# A nanobody against a PilZ domain-containing protein

The starting design was a 124-residue nanobody directed at a PilZ domain-containing protein from Acidobacteriota. All structures and changes in binding were computed, and none was measured at the bench.

Target sequence: MNDSNSRATSEASQRPRSPRVPVEFDLQVEGKDIHGNAFNQSGKATKISRGGATIIVDVEMKLGSVVKLVPPFGSKLDAEVNGSWTDDLDGQRRIGVKLLNADGWFAD

Starting design: EVQLVESGGGLVQPGGSLRLSCAASGFPSGTDFIIGWVRRAPGKGEELVARLMTALDATSYADSVKGRFTISADISKNTAYLQMNSLRVEDTAVYYCAKVPLPPGLSGKTRLYWGQGTLVTVSS

In silico complex, binder last:
């Protein structure tokens, strides 16, 4: 008896609902900045899907760069930067990323 | 005050089943979370056994338990579960739950909470 956006965990309704969720969590971001210098910095995911995220992180990066993401519970995930912008409302840098592993966030 | 309490551990024969629960208090009910079950066997380090991100209904399992263990959650009760089937002697460990709440619009630092652990012994 689920509504259109159920959060109940049921084996019979395993299919993803709307793919974007407005949750926030901290993660580490490792990569190279626009000058080629290595960095390892805390970022904040603000929207996630199974295969992507929007991340606040104060580092300029080239589109197409590959970064490593370390979410809660420690596993490193490779991701490609496919967007970079500064939000006019809060002035903070954001990147959009596409996860390069087939299973996505938090999945096998 | 936030508390996580594991239950459901015990002594079981090889091939048996147990269901662990991780009940949380001090959180608003209905909030998404990331939950992990971590085990520590005698003389060994920590192993992340299973992980669930409730907002995406996304799960991950250690290779050692795939096909035998199932993680699940009831967000309305702030409770997560680990169903352990086809248990083996090498599954003997203290099992801990670890939880990261994911409330919408939270601007503070992400917090990771741990339970006290529940002992699972698999022995003839």
């Amino acid at each position: 008896m689920n509504d259109s956006n159920s959060r109940a965990t049921s084996e019979a309704s395993q299919r993803p609902r709307s793919p974007r969720v407005p949750v926030e969590f901290d993660l580490q971001v490792e990569g190279k900045d626009i000058h080629g210098n290595a960095f390892n910095q805390s970022g904040k995911a603000t929207k996630i899907s199974r295969g992507g995220a929007t991340i606040i992180v104060d580092v300029e990066m080239k589109l197409g760069s590959v970064v490593k993401l370390v979410p809660p519970f420690g596993s490193k995930l490779d991701a490609e930067v496919n967007g970079s912008w500064t939000d006019d409302l809060d002035g903070q840098r954001r990147i959009g990323v596409k996860l390069l592993n087939a299973d996505g966030w938090f999945a096998d | 005050e936030v508390q996580l309490v594991e239950s459901g551990g015990g002594l079981v024969q090889p091939g048996g089943s147990l269901r662990l629960s991780c009940a949380a208090s001090g959180f608003p009910s209905g909030t998404d979370f990331i939950i992990g079950w971590v085990r520590r066997a005698p003389g060994k380090g920590e192993e992340l056994v299973a992980r669930l991100m409730t907002a995406l209904d996304a799960t991950s399992y250690a290779d050692s338990v795939k096909g035998r263990f199932t993680i699940s959650a009831d967000i309305s009760k702030n409770t997560a579960y680990l169903q352990m089937n086809s248990l083996r002697v090498e599954d003997t460990a203290v099992y801990y739950c670890a939880k990261v709440p994911l409330p919408p619009g939270l601007s503070g630092k992400t917090r990771l909470y741990w339970g006290q652990g529940t002992l699972v012994t698999v022995s003839s």

Numbering runs sequentially along each chain, without an antibody scheme. The binder's Ile34, Leu48, Arg51, Ala98, Val100 and Leu112 gathered around target Phe73. Its CDR2 loop lay against target Val21, Ile48 through Arg50, and Phe106 through Asp108, while CDR3 reached target Val23, Phe25, Asp26 and Lys44. Each round mutated the current lead, the best binder up to that point.

1. The first round combined Asp32 to Tyr in CDR1 with Met53 to Val in CDR2. Asp32 had formed a salt bridge with target Arg7, and Met53 had rested against target Ile48 and Phe106. The pair probably left the binder holding less tightly, according to the prediction, and the starting design stayed. No reliable placement emerged, so the contacts could not apportion the loss.

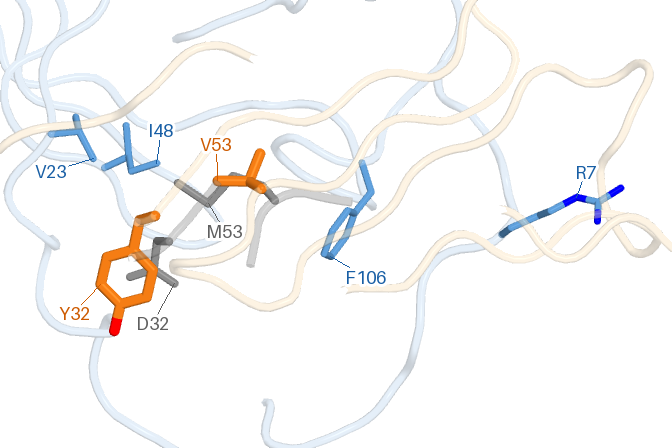
Met53 to Val and Asp32 to Tyr, with old side chains gray, new ones orange, and target Arg7, Val23, Ile48 and Phe106 blue. In every panel, a dashed line is a polar contact in that particular model; a bond that most other predictions lack is treated as absent in the text.

2. Consider Leu52 to Tyr, at a CDR2 position with no lasting target contact. It improved predicted binding and was carried forward. The tyrosine made no steady contact either, leaving the gain unexplained, although an effect on loop shape was possible.

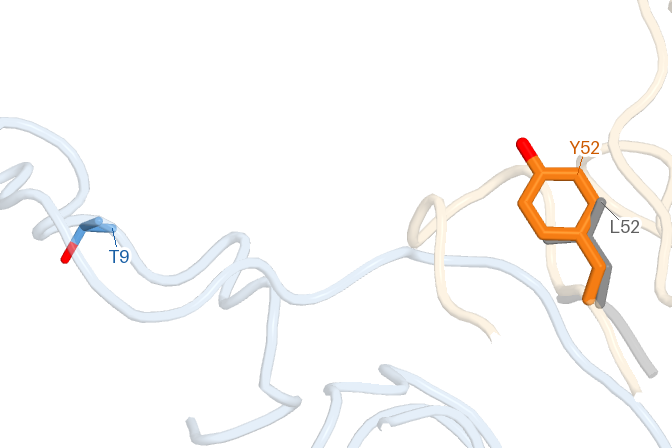
Leu52 to Tyr, shown with target Thr9.

3. Leu56 to Phe in CDR2 came with Lys109 to Pro in CDR3. Leu56 had lain against target Val21, Ser49 and Arg50, its backbone hydrogen-bonded to the last, while Lys109 had grazed target Asp26. Relative to the current lead, the variant was predicted to be a far poorer binder and was dropped. It could not be placed with confidence. Either the bulkier ring or the proline's backbone constraint might have been responsible.

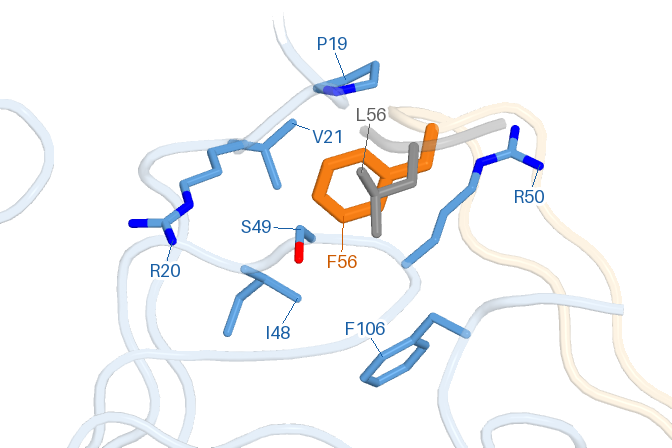
Leu56 to Phe, overlaid on the earlier pose, with target Val21, Ile48, Ser49 and Arg50.

4. Pro103 to Arg and Pro104 to Ile replaced CDR3 residues that had no steady hold on the target. The modelling indicated that binding probably tightened, and both were kept. Arg103 met target Pro22 and hydrogen-bonded to its backbone, Ile104 settled against target Glu24 and Phe25, and the backbones of binder Leu102 and Ile104 paired with that of Glu24. Proline lacks an amide hydrogen, so its removal plausibly helped the loop pair with this target strand.

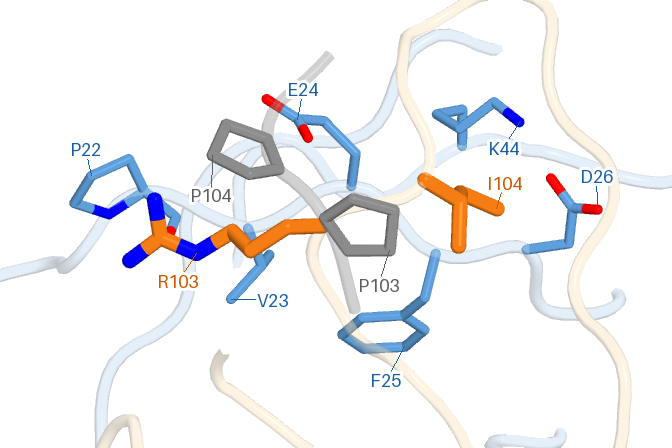
Pro103 to Arg and Pro104 to Ile beside target Pro22 through Asp26, with the old binder overlaid on the new pose.

5. Consider Asp32 to Tyr alone, the aspartate by now having no steady target partner. Predicted binding stayed about the same, and the mutation was not adopted. Tyr32 found no partner either, though some CDR3 contacts rearranged. This cast suspicion on Val53 in round 1, albeit in a different background.

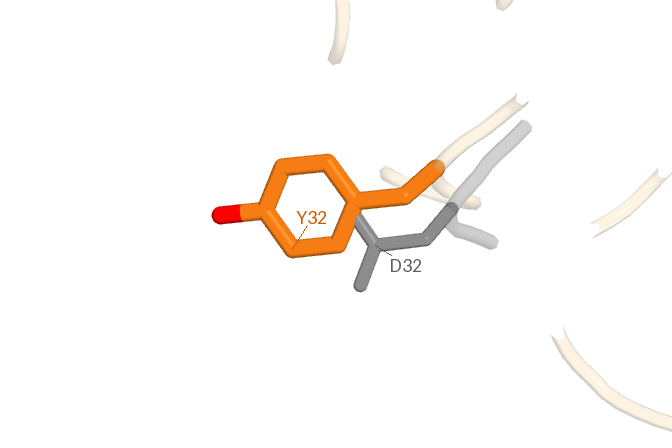
Asp32 to Tyr, with no target residue near enough to draw.

6. Ile34 to Met in CDR1 accompanied Arg51 to Trp in CDR2. Both old residues had touched target Phe73 and Phe106; Ile34 also met target Pro72, and Arg51 hydrogen-bonded to the Phe73 backbone. Against the current lead, the pair made a poorer predicted binder and was discarded. Met34 had no steady contact, while Trp51 reached both phenylalanines without the hydrogen bond. Either loss could have mattered.

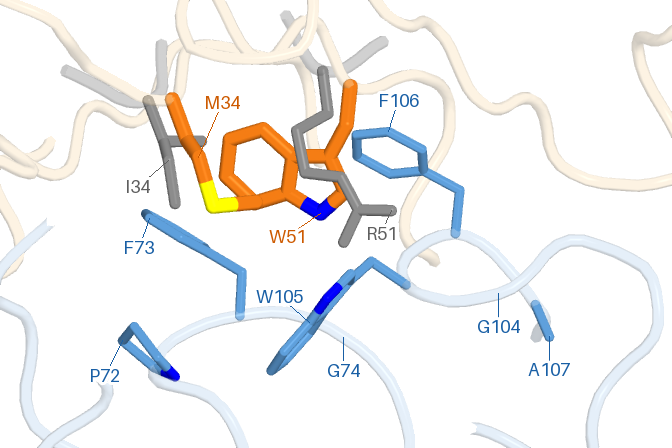
Arg51 to Trp and Ile34 to Met, with target Pro72, Phe73, Trp105 and Phe106.

7. Phe33 to Tyr in CDR1 was paired with Arg103 to Pro. Phe33 had made no steady contact, whereas Arg103 had engaged target Pro22. The computed result was a probably looser complex, so the lead stood. Tyr33 remained unengaged, Pro103 only brushed target Val23 and Glu24, and binder Leu102 and Ile104 lost their backbone bonds to Glu24. The restored proline had likely disrupted the strand pairing.

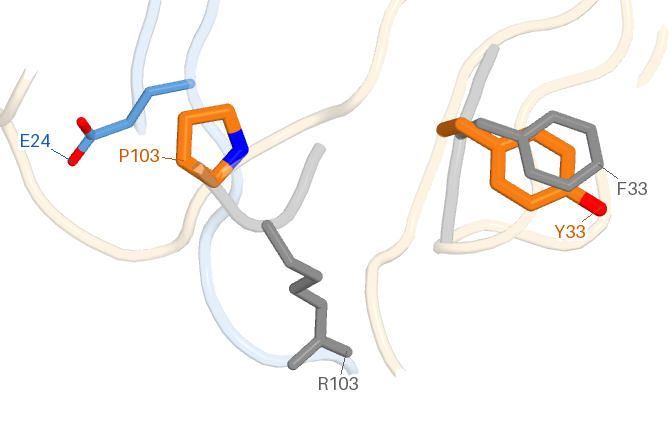
Arg103 to Pro and Phe33 to Tyr with target Glu24, the old binder overlaid on the new pose.

8. Consider Ala98 to Phe with Leu102 to Ile, both in CDR3. Ala98 had touched target Phe73, and Leu102 had leaned on target Phe25 while pairing with the Glu24 backbone. Predicted binding worsened greatly, and neither was kept. No dependable pose was found. A large ring might have crowded Phe73, or isoleucine's branch near the backbone might have disturbed the loop.

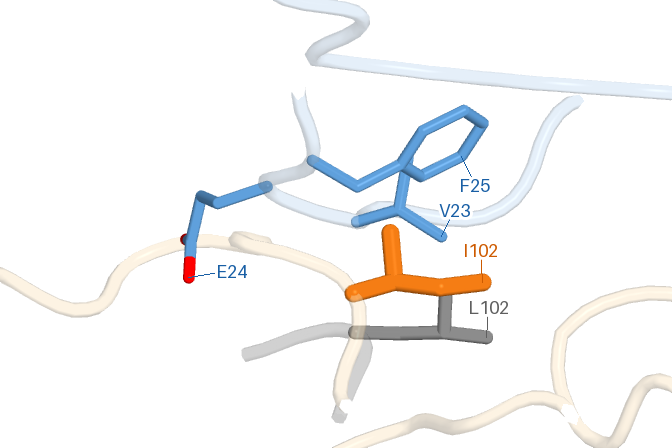
Leu102 to Ile, overlaid on the earlier pose, with target Val23, Glu24 and Phe25.

9. Arg51 to Leu replaced the side chain that lay against target Phe73 and Phe106 and bonded to the Phe73 backbone. Relative to the current lead, this single mutation made a far poorer predicted binder and was rejected. Its placement was uncertain, but the shorter, nonpolar leucine presumably could not supply arginine's reach or hydrogen bonding.

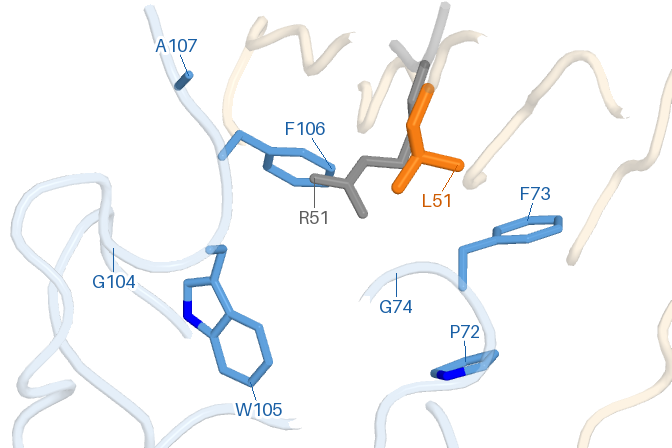
Arg51 to Leu, with target Pro72, Phe73, Trp105 and Phe106.

10. Ala58 to Leu in CDR2 came with Leu112 to Ile in CDR3. Ala58 had touched target Phe106 and Ala107, and Leu112 target Phe73. The pair probably tightened binding, as modelled, and entered the lead. Leu58 spanned target Arg50, Trp105 and Phe106, while Ile112 only skimmed target Pro72. Binder Arg51 gained a bond to the Phe106 backbone. Fuller coverage of the aromatic patch by leucine was a plausible cause, though neither mutation was tested alone.

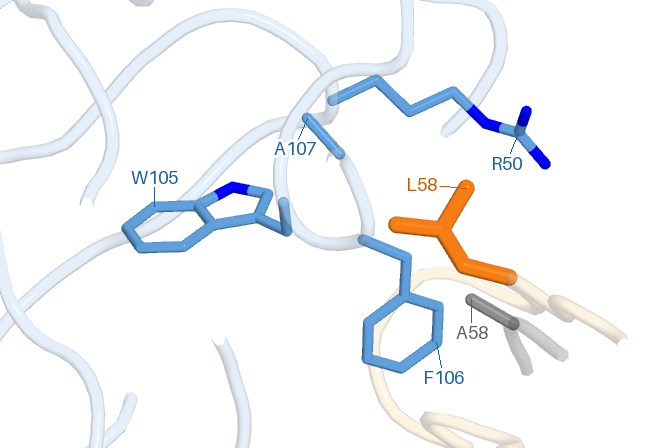
Ala58 to Leu, with target Arg50, Trp105, Phe106 and Ala107.

11. Consider Leu56 to Phe again, now with Pro101 to Ser in CDR3. Leu56 had covered target Ile48 through Arg50, its backbone bonded to Arg50, and Pro101 had grazed target Phe25. Predicted binding fell sharply, and the lead was unchanged. The pose shifted, and Ser101 made no steady contact. Phe56 kept the same neighbours, but both it and binder Asp57 lacked the backbone bonds to Arg50, and binder Leu102 came unpaired from target Glu24. The ring may have displaced CDR2, or serine may have loosened CDR3.

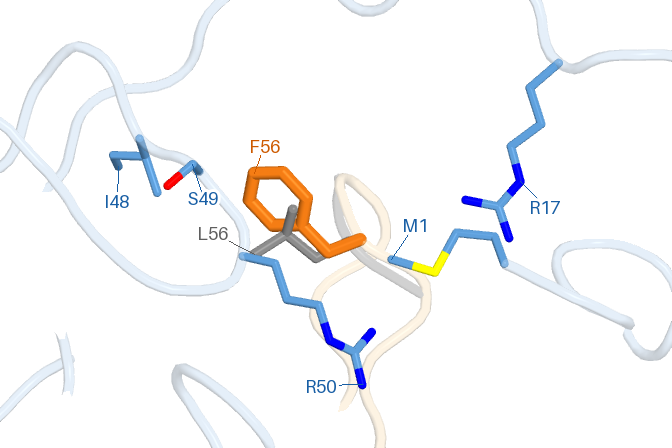
Leu56 to Phe with target Ile48, Ser49 and Arg50, the old binder overlaid on the new pose.

12. Met53 to Tyr was combined with Ile112 to Pro. Met53 had nestled among target Phe73, Trp105 and Phe106, while Ile112 had scarcely reached target Pro72. Compared with the current lead, this was a much poorer predicted binder and was set aside. No trustworthy pose resulted. Flexible methionine may have fitted the aromatic cluster better than a rigid ring, but the proline could also have done the damage.

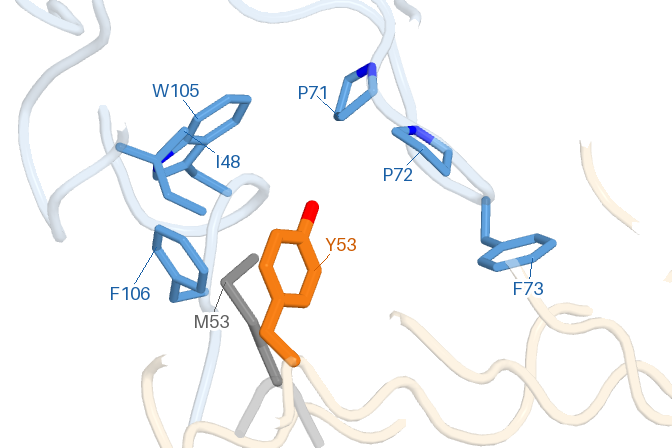
Met53 to Tyr, with target Ile48, Phe73, Trp105 and Phe106.

13. Asp32 to Tyr returned, with the aspartate now lightly touching target Val21. It probably left binding about as tight as before, by prediction, and was not retained. Tyr32 rested against Val21, but the added hydrophobic contact brought no evident benefit.

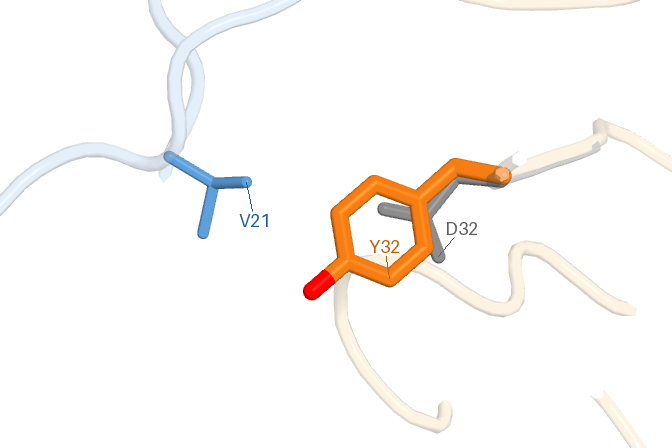
Asp32 to Tyr, with target Val21.

14. Consider Leu56 to Tyr with Arg103 to Tyr. Leu56 had held its place on target Ile48 through Arg50, and Arg103 had run along target Pro22 through Glu24, forming a salt bridge with the glutamate. Predicted binding became far worse, and both were dropped. The complex could not be modelled confidently. Another ring at position 56 and the removal of a complementary charge were both possible causes.

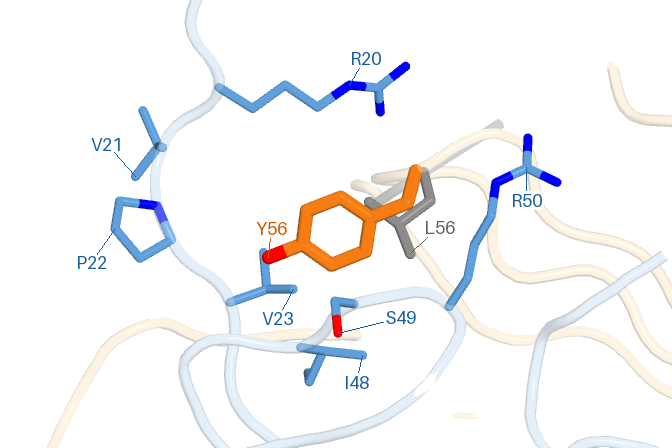
Leu56 to Tyr, with target Val21, Ile48, Ser49 and Arg50.

15. Arg51 to Met altered a residue that now hydrogen-bonded to the backbones of target Phe73 and Phe106 and lay against the latter. Relative to the current lead, it made a far poorer predicted binder and was not kept. Met51 touched both phenylalanines but bonded to neither. Together with the leucine and tryptophan variants, this suggested that packing could not replace arginine's polar interactions.

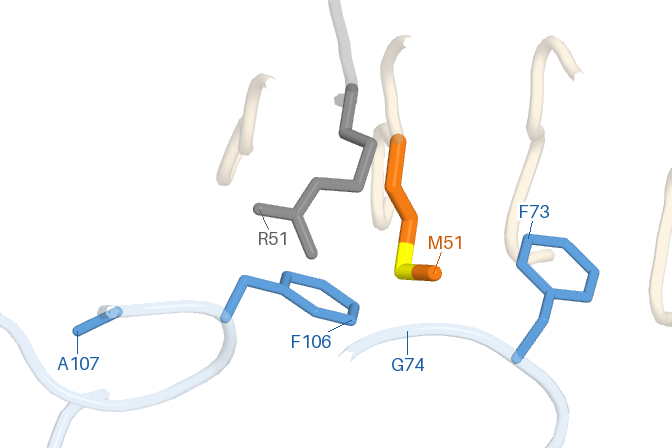
Arg51 to Met, with target Phe73, Gly74, Phe106 and Ala107.

16. Gly30 to Asp in CDR1 and Arg111 to Lys in CDR3 changed positions without steady target contacts. The pair probably left the binder holding more tightly, as computed, and became part of the lead. Neither new residue engaged the target, although binder Val38, Leu48 and Arg51 gained packing against target Phe73. Any effect was presumably indirect, and the contacts did not reveal its route.

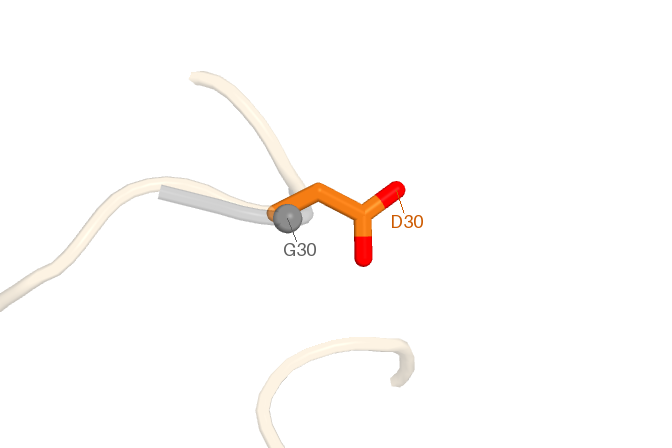
Gly30 to Asp, with no target residue near enough to draw.

The best design was the product of round 16, carrying Gly30 to Asp, Leu52 to Tyr, Ala58 to Leu, Pro103 to Arg, Pro104 to Ile, Arg111 to Lys and Leu112 to Ile. It was predicted to bind far better than the starting design, with a confidently modelled interface.

Final design: EVQLVESGGGLVQPGGSLRLSCAASGFPSDTDFIIGWVRRAPGKGEELVARYMTALDLTSYADSVKGRFTISADISKNTAYLQMNSLRVEDTAVYYCAKVPLRIGLSGKTKIYWGQGTLVTVSS

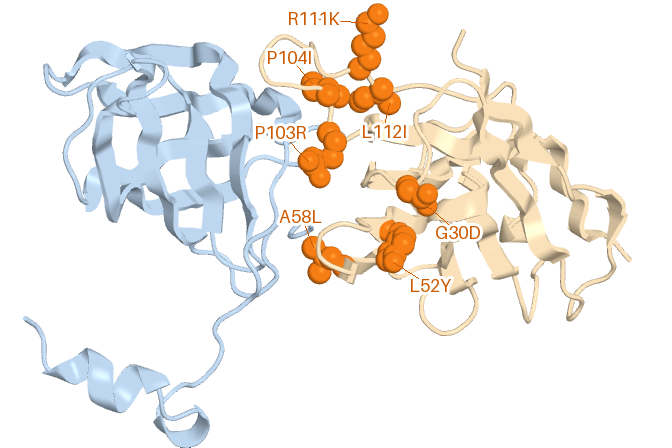
The whole final complex, with the target pale blue, the binder pale orange, and side chains that differ from the start as orange spheres.

The predictions favored a binder that covered the target's Phe73, Trp105 and Phe106 while hydrogen-bonding to the nearby backbone. Arginine at binder position 51 was the clearest requirement: it did both, and finally also formed a salt bridge with target Asp108. Around it, the favored designs had flexible Met53, aliphatic Leu56 and Leu58, and small Ala98, with the backbone at 56 and 57 bonded to target Arg50. Along the target strand from Glu24 through Asp26, they had backbone pairing through binder Leu102 and Ile104, a positive side chain at 103, and hydrogen bonds from Thr110.

The predictions disfavored hydrophobic replacements for binder Arg51. On the less certain evidence of paired mutations, they also argued against rings at 56 or 98, valine or tyrosine at 53, and proline at 103 or 104, where CDR3 lay along the target strand.